A tyrosine on a strand, among aliphatic side chains, a histidine and an aspartate, marks this site on the HypC/HybG/HupF family hydrogenase formation chaperone from an unclassified Methanosarcina. A 94-residue minibinder meets it with its second and third helices. All structures and binding outcomes here are computed, not measured.

Target sequence: MCIAIPGKIKSIVNENTATIDMGGICRDVNMDLMGGANESMIGKHFLVHVGYAIAEISEEESEETMRLLKQIAGLDDSDTFETEST

Starting binder: SERLERLLRLIKEFIEELREQVGDDETIENYAKAIKKADELDDEELEAFVIAAALAIKYVAPRVHEEHGIKLSPRLEELLKEIEEEAKKFAEEN

Each mutant is made from, and compared with, the incumbent, the best design so far. Mutations are always in the binder.

## Mutant 1

Problem: If we swap in Phe49Leu, does the binder hold the target any differently?

Solution: Yes, it is predicted to hold better, and the mutation is kept. On helix 3, Phe49 touches target Leu33 and Tyr52, whereas leucine touches only Tyr52. Binder Lys37 also settles against target Asp32, so the smaller side chain may let its neighbours fit more closely.

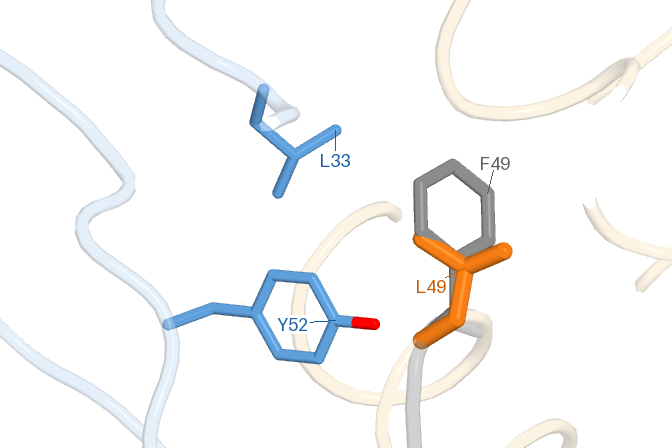
Phe49Leu beside target Leu33 and Tyr52, with the old side chain gray, the new one orange and target residues blue. In every panel, a dashed line is a polar contact in that particular model; only those that persist from model to model count as bonds in the text.

## Mutant 2

Problem: Can I order Leu55Glu with Ile70Leu without worrying about losing binding?

Solution: Yes, predicted binding improves, and both carry forward. Glu55 on helix 3 keeps leucine's contacts with target His49 and Ile54, and its carboxylate may suit the histidine. Loop position 70 has no steady target contact either way. Neither mutation can be credited alone.

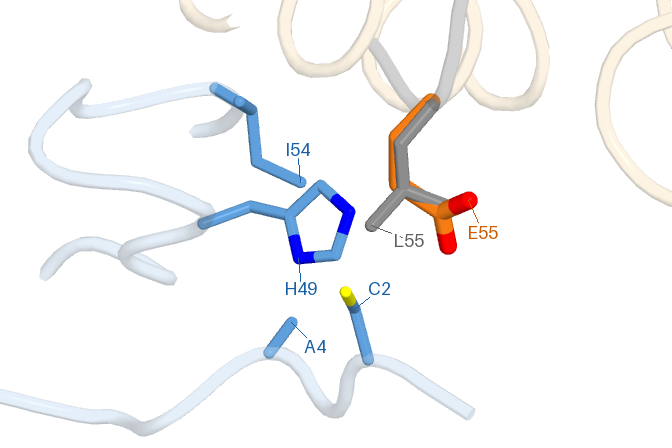
Leu55Glu near target His49 and Ile54.

## Mutant 3

Problem: Assume Ala34Arg and Lys37Val are introduced. Is binding predicted to drop?

Solution: Yes, sharply, and the binder cannot be placed with confidence. In the incumbent's helix 2, Ala34 nestles against target Asp32 and Leu33, while Lys37 forms a salt bridge with that aspartate. Arginine may be too large, and valine cannot supply the charge.

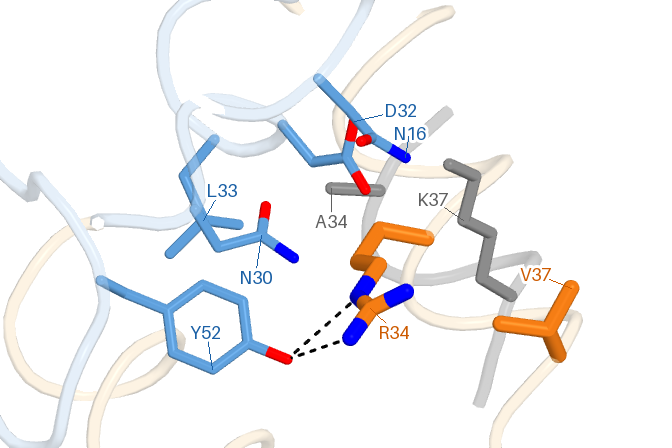
Ala34Arg and Lys37Val near target Asp32 and Leu33.

## Mutant 4

Problem: Is it true, as my colleague thinks, that Asn30Tyr with Ala53Tyr binds more poorly than the incumbent?

Solution: Yes, according to the prediction. Tyr30 on helix 2 still touches target Met34 and Gly35 but lacks asparagine's hydrogen bond to the Met34 backbone. Tyr53 on helix 3 leans on target Leu33, which alanine only grazed, while binder Ala34 loses that leucine. The rings may crowd this patch.

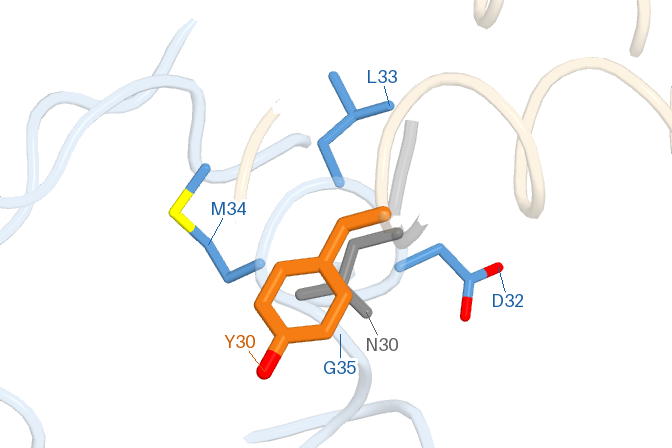
Asn30Tyr near target Met34 and Gly35.

## Mutant 5

Problem: Does swapping in Ala48Arg and Glu55Val change the binder's hold?

Solution: Yes, its modelled hold weakens. Arg48 on helix 3 lies against target Val50 and Tyr52, which alanine hardly reaches, and Val55 retains target His49 and Ile54. Placing a charge by hydrophobic residues, or removing the carboxylate, may outweigh the added contact.

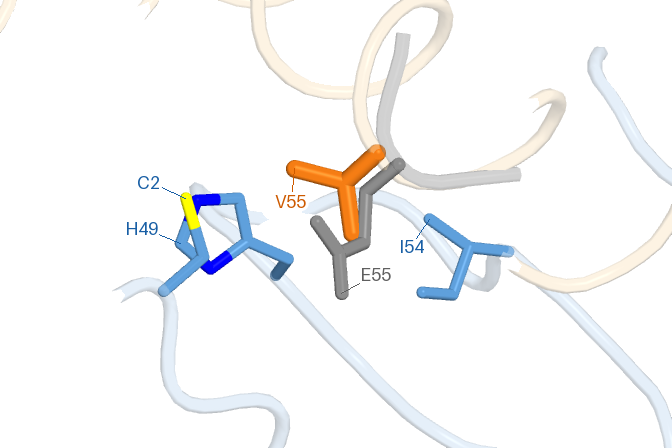
Glu55Val near target Cys2, His49 and Ile54.

## Mutant 6

Problem: Can I order Asn30Tyr with Ala34Tyr and expect to keep binding?

Solution: No, predicted binding falls steeply. Position 30 loses target Met34, hydrogen bond included, and position 34 loses target Leu33. The salt bridge from binder Lys37 to target Asp32 also disappears. Two bulky rings plausibly push helix 2 out of place.

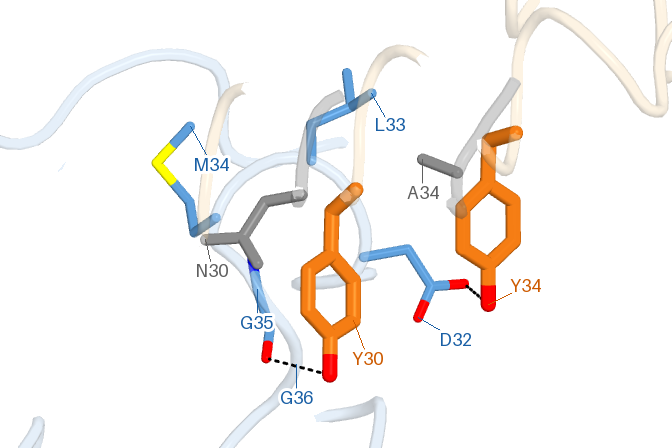
Asn30Tyr and Ala34Tyr near target Asp32, Leu33, Met34 and Gly35.

## Mutant 7

Problem: Suppose Asn30Asp and Ile51Leu are introduced. Is binding predicted to drop?

Solution: No, it is predicted to stay about level, and the incumbent stands. Asp30 remains against target Met34 and Gly35 without the backbone hydrogen bond. On helix 3, Leu51 only brushes target His49 and Val50, where isoleucine rests on Val50. Binder Arg63 gains a hydrogen bond to the backbone of target Glu56, perhaps compensating.

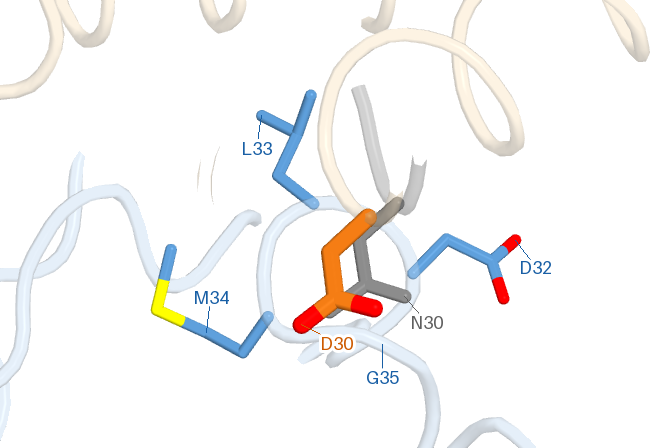
Asn30Asp near target Met34 and Gly35.

## Mutant 8

Problem: My colleague thinks Ile51Thr binds more poorly than the incumbent. Is that so?

Solution: No, computed binding is comparable, though the mutation is not adopted. Threonine touches target Val50 as isoleucine does. Both branch at the beta carbon, which may preserve the contact despite the added polarity.

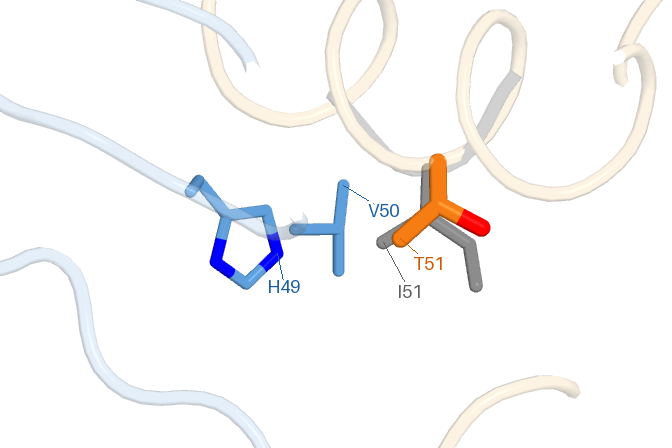
Ile51Thr near target His49 and Val50.

## Mutant 9

Problem: If we swap in Lys37Gln and Glu55Ser, does the binder hold on differently?

Solution: Yes, it is predicted to hold less well. Neutral Gln37 gives up the salt bridge to target Asp32 and makes no steady contact. Ser55 hydrogen bonds to target His49 but no longer reaches Ile54. The new bond apparently cannot offset the losses.

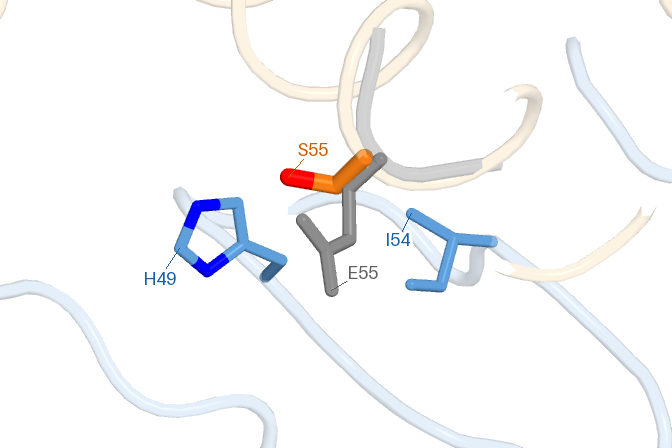
Glu55Ser near target His49 and Ile54.

## Mutant 10

Problem: Can I order Ala48Tyr with Ile51Tyr without risking binding?

Solution: No, binding is expected to drop. Tyr48, like alanine, only grazes target Val50 and Tyr52, and Tyr51 keeps isoleucine's contact with Val50. The extra bulk finds no new partners, but the contacts do not explain the decline.

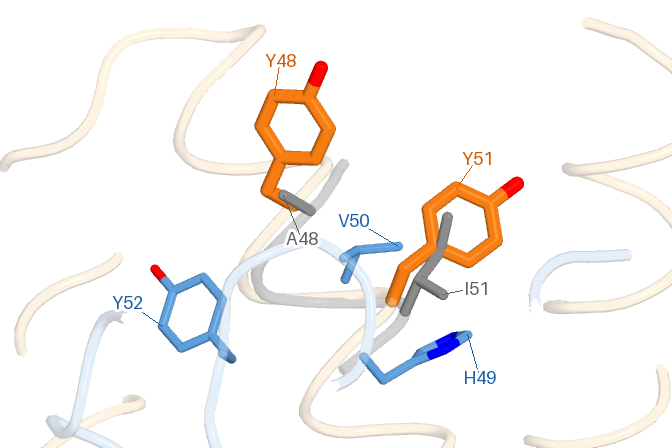
Ile51Tyr and Ala48Tyr near target His49, Val50 and Tyr52.

## Mutant 11

Problem: Assume Glu5Arg and Pro62Ala are introduced. Is binding predicted to drop?

Solution: No, it is predicted to rise, and both join the incumbent. Neither position 5 on helix 1 nor position 62 on helix 3 steadily touches the target, before or after, so contacts give no explanation. Removing a proline may steady helix 3, but the two effects are not separated.

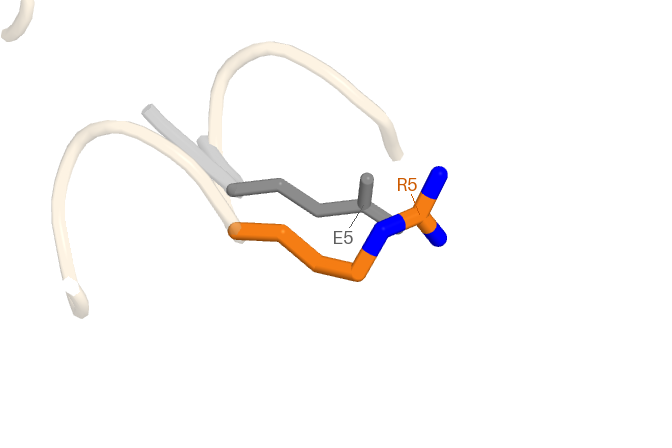
Glu5Arg, with no target residue close enough to draw.

## Mutant 12

Problem: Does Tyr59His bind more poorly than the incumbent, as my colleague suspects?

Solution: No, predicted binding is similar, and tyrosine stays. Tyr59 on helix 3 spans target Leu47, Ile54 and Ala55, while the smaller histidine reaches only Ala55. The broader hydrophobic contact therefore seems dispensable.

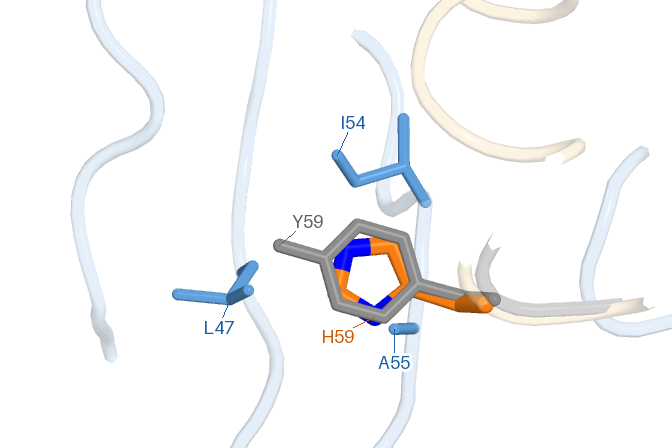
Tyr59His near target Leu47, Ile54 and Ala55.

## Mutant 13

Problem: Does swapping in Leu49Ile and Glu55Lys alter the binder's hold?

Solution: Yes, the computed hold loosens. Ile49 still meets target Tyr52. Lys55 keeps target His49 and Ile54 and adds a hydrogen bond to the backbone of target Cys2. However, binder Lys37 no longer lies snugly against target Asp32. Either the altered branching or the charge reversal could be responsible.

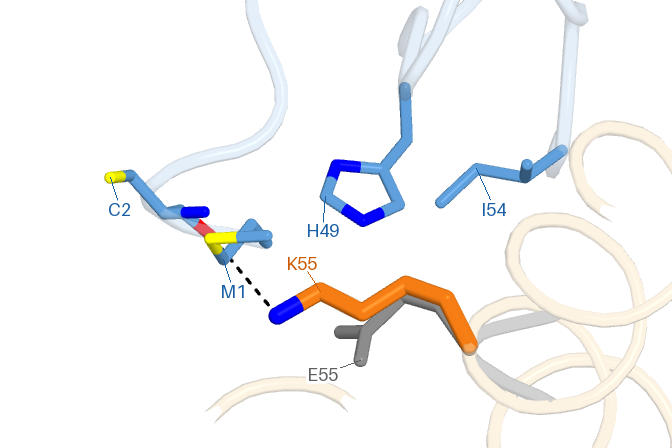
Glu55Lys near target Cys2, His49 and Ile54.

## Mutant 14

Problem: Can I order Leu49Ile with Glu55His without worrying about binding?

Solution: No, predicted binding drops. Ile49 retains target Tyr52, while His55 keeps target His49 but loses Ile54. Binder Lys37 again loses its close fit against target Asp32. That recurrence casts suspicion on isoleucine, although both mutants also remove Glu55.

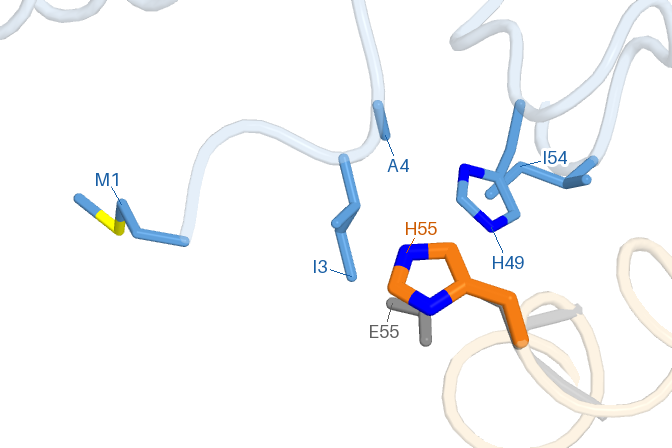
Glu55His near target His49 and Ile54.

## Mutant 15

Problem: Suppose Tyr31Glu and Ala48Leu are introduced. Is binding predicted to drop?

Solution: Yes, by a large margin, and no reliable bound arrangement emerges. In the incumbent, Tyr31 on helix 2 covers target Leu33, and Ala48 skims target Val50 and Tyr52. Glutamate probably suits the hydrophobic Leu33 poorly, and leucine at 48 may add crowding.

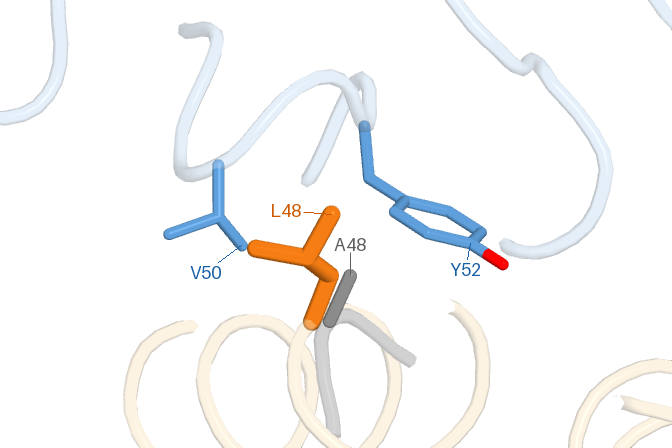
Ala48Leu, laid onto the earlier design's pose, near target Val50 and Tyr52.

## Mutant 16

Problem: My colleague expects Ile51Leu alone to bind more poorly than the incumbent. Do you agree?

Solution: No, modelled binding is comparable, and isoleucine stays. Leucine trades firm contact with target Val50 for a light touch on Val50 and His49. Together with the threonine result, this suggests a fairly tolerant position.

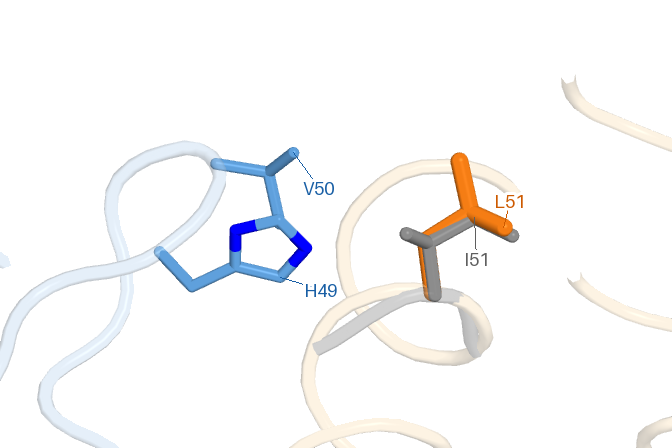
Ile51Leu near target His49 and Val50.

## The overall best

Mutant 11 is the best design, carrying Glu5Arg, Phe49Leu, Leu55Glu, Pro62Ala and Ile70Leu. It is predicted to bind far better than the start, with a confidently modelled interface.

Final binder: SERLRRLLRLIKEFIEELREQVGDDETIENYAKAIKKADELDDEELEALVIAAAEAIKYVAARVHEEHGLKLSPRLEELLKEIEEEAKKFAEEN

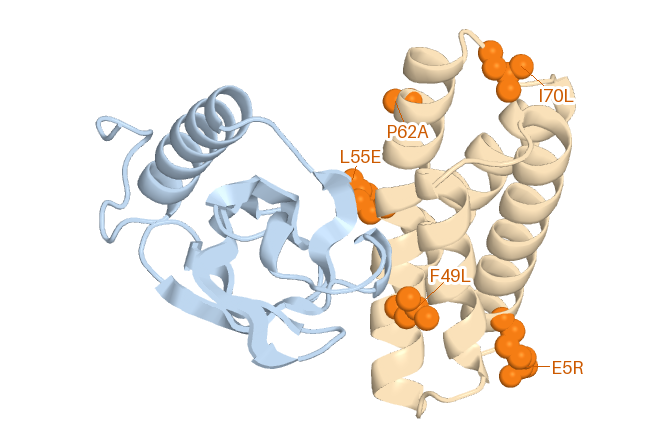
The final complex, with the target pale blue, the binder pale orange and side chains that differ from the start as orange spheres.

## What this target wants

On binder helix 2, the predictions favor a close fit to target Asp32 through Gly35: a compact polar residue at 30, tyrosine at 31 over target Leu33, small alanine at 34, and lysine at 37 for the salt bridge.

On helix 3, they favor leucine over phenylalanine at 49, facing target Tyr52, the only gain traced to a single mutation. Glutamate at 55, beside target His49 and Ile54, features in the best combinations. Binder Ala52 and Ala56 touch target Tyr52 and Ile54 respectively but are untested. Position 51 accepts isoleucine, leucine or threonine, and 59 accepts tyrosine or histidine.

The predictions disfavor bulky residues at binder positions 30, 34, 48 and 53, an acid at 31, and losing Lys37 or Glu55. These warnings all come from paired mutations, and the largest predicted losses each involve replacing binder Tyr31 or Ala34.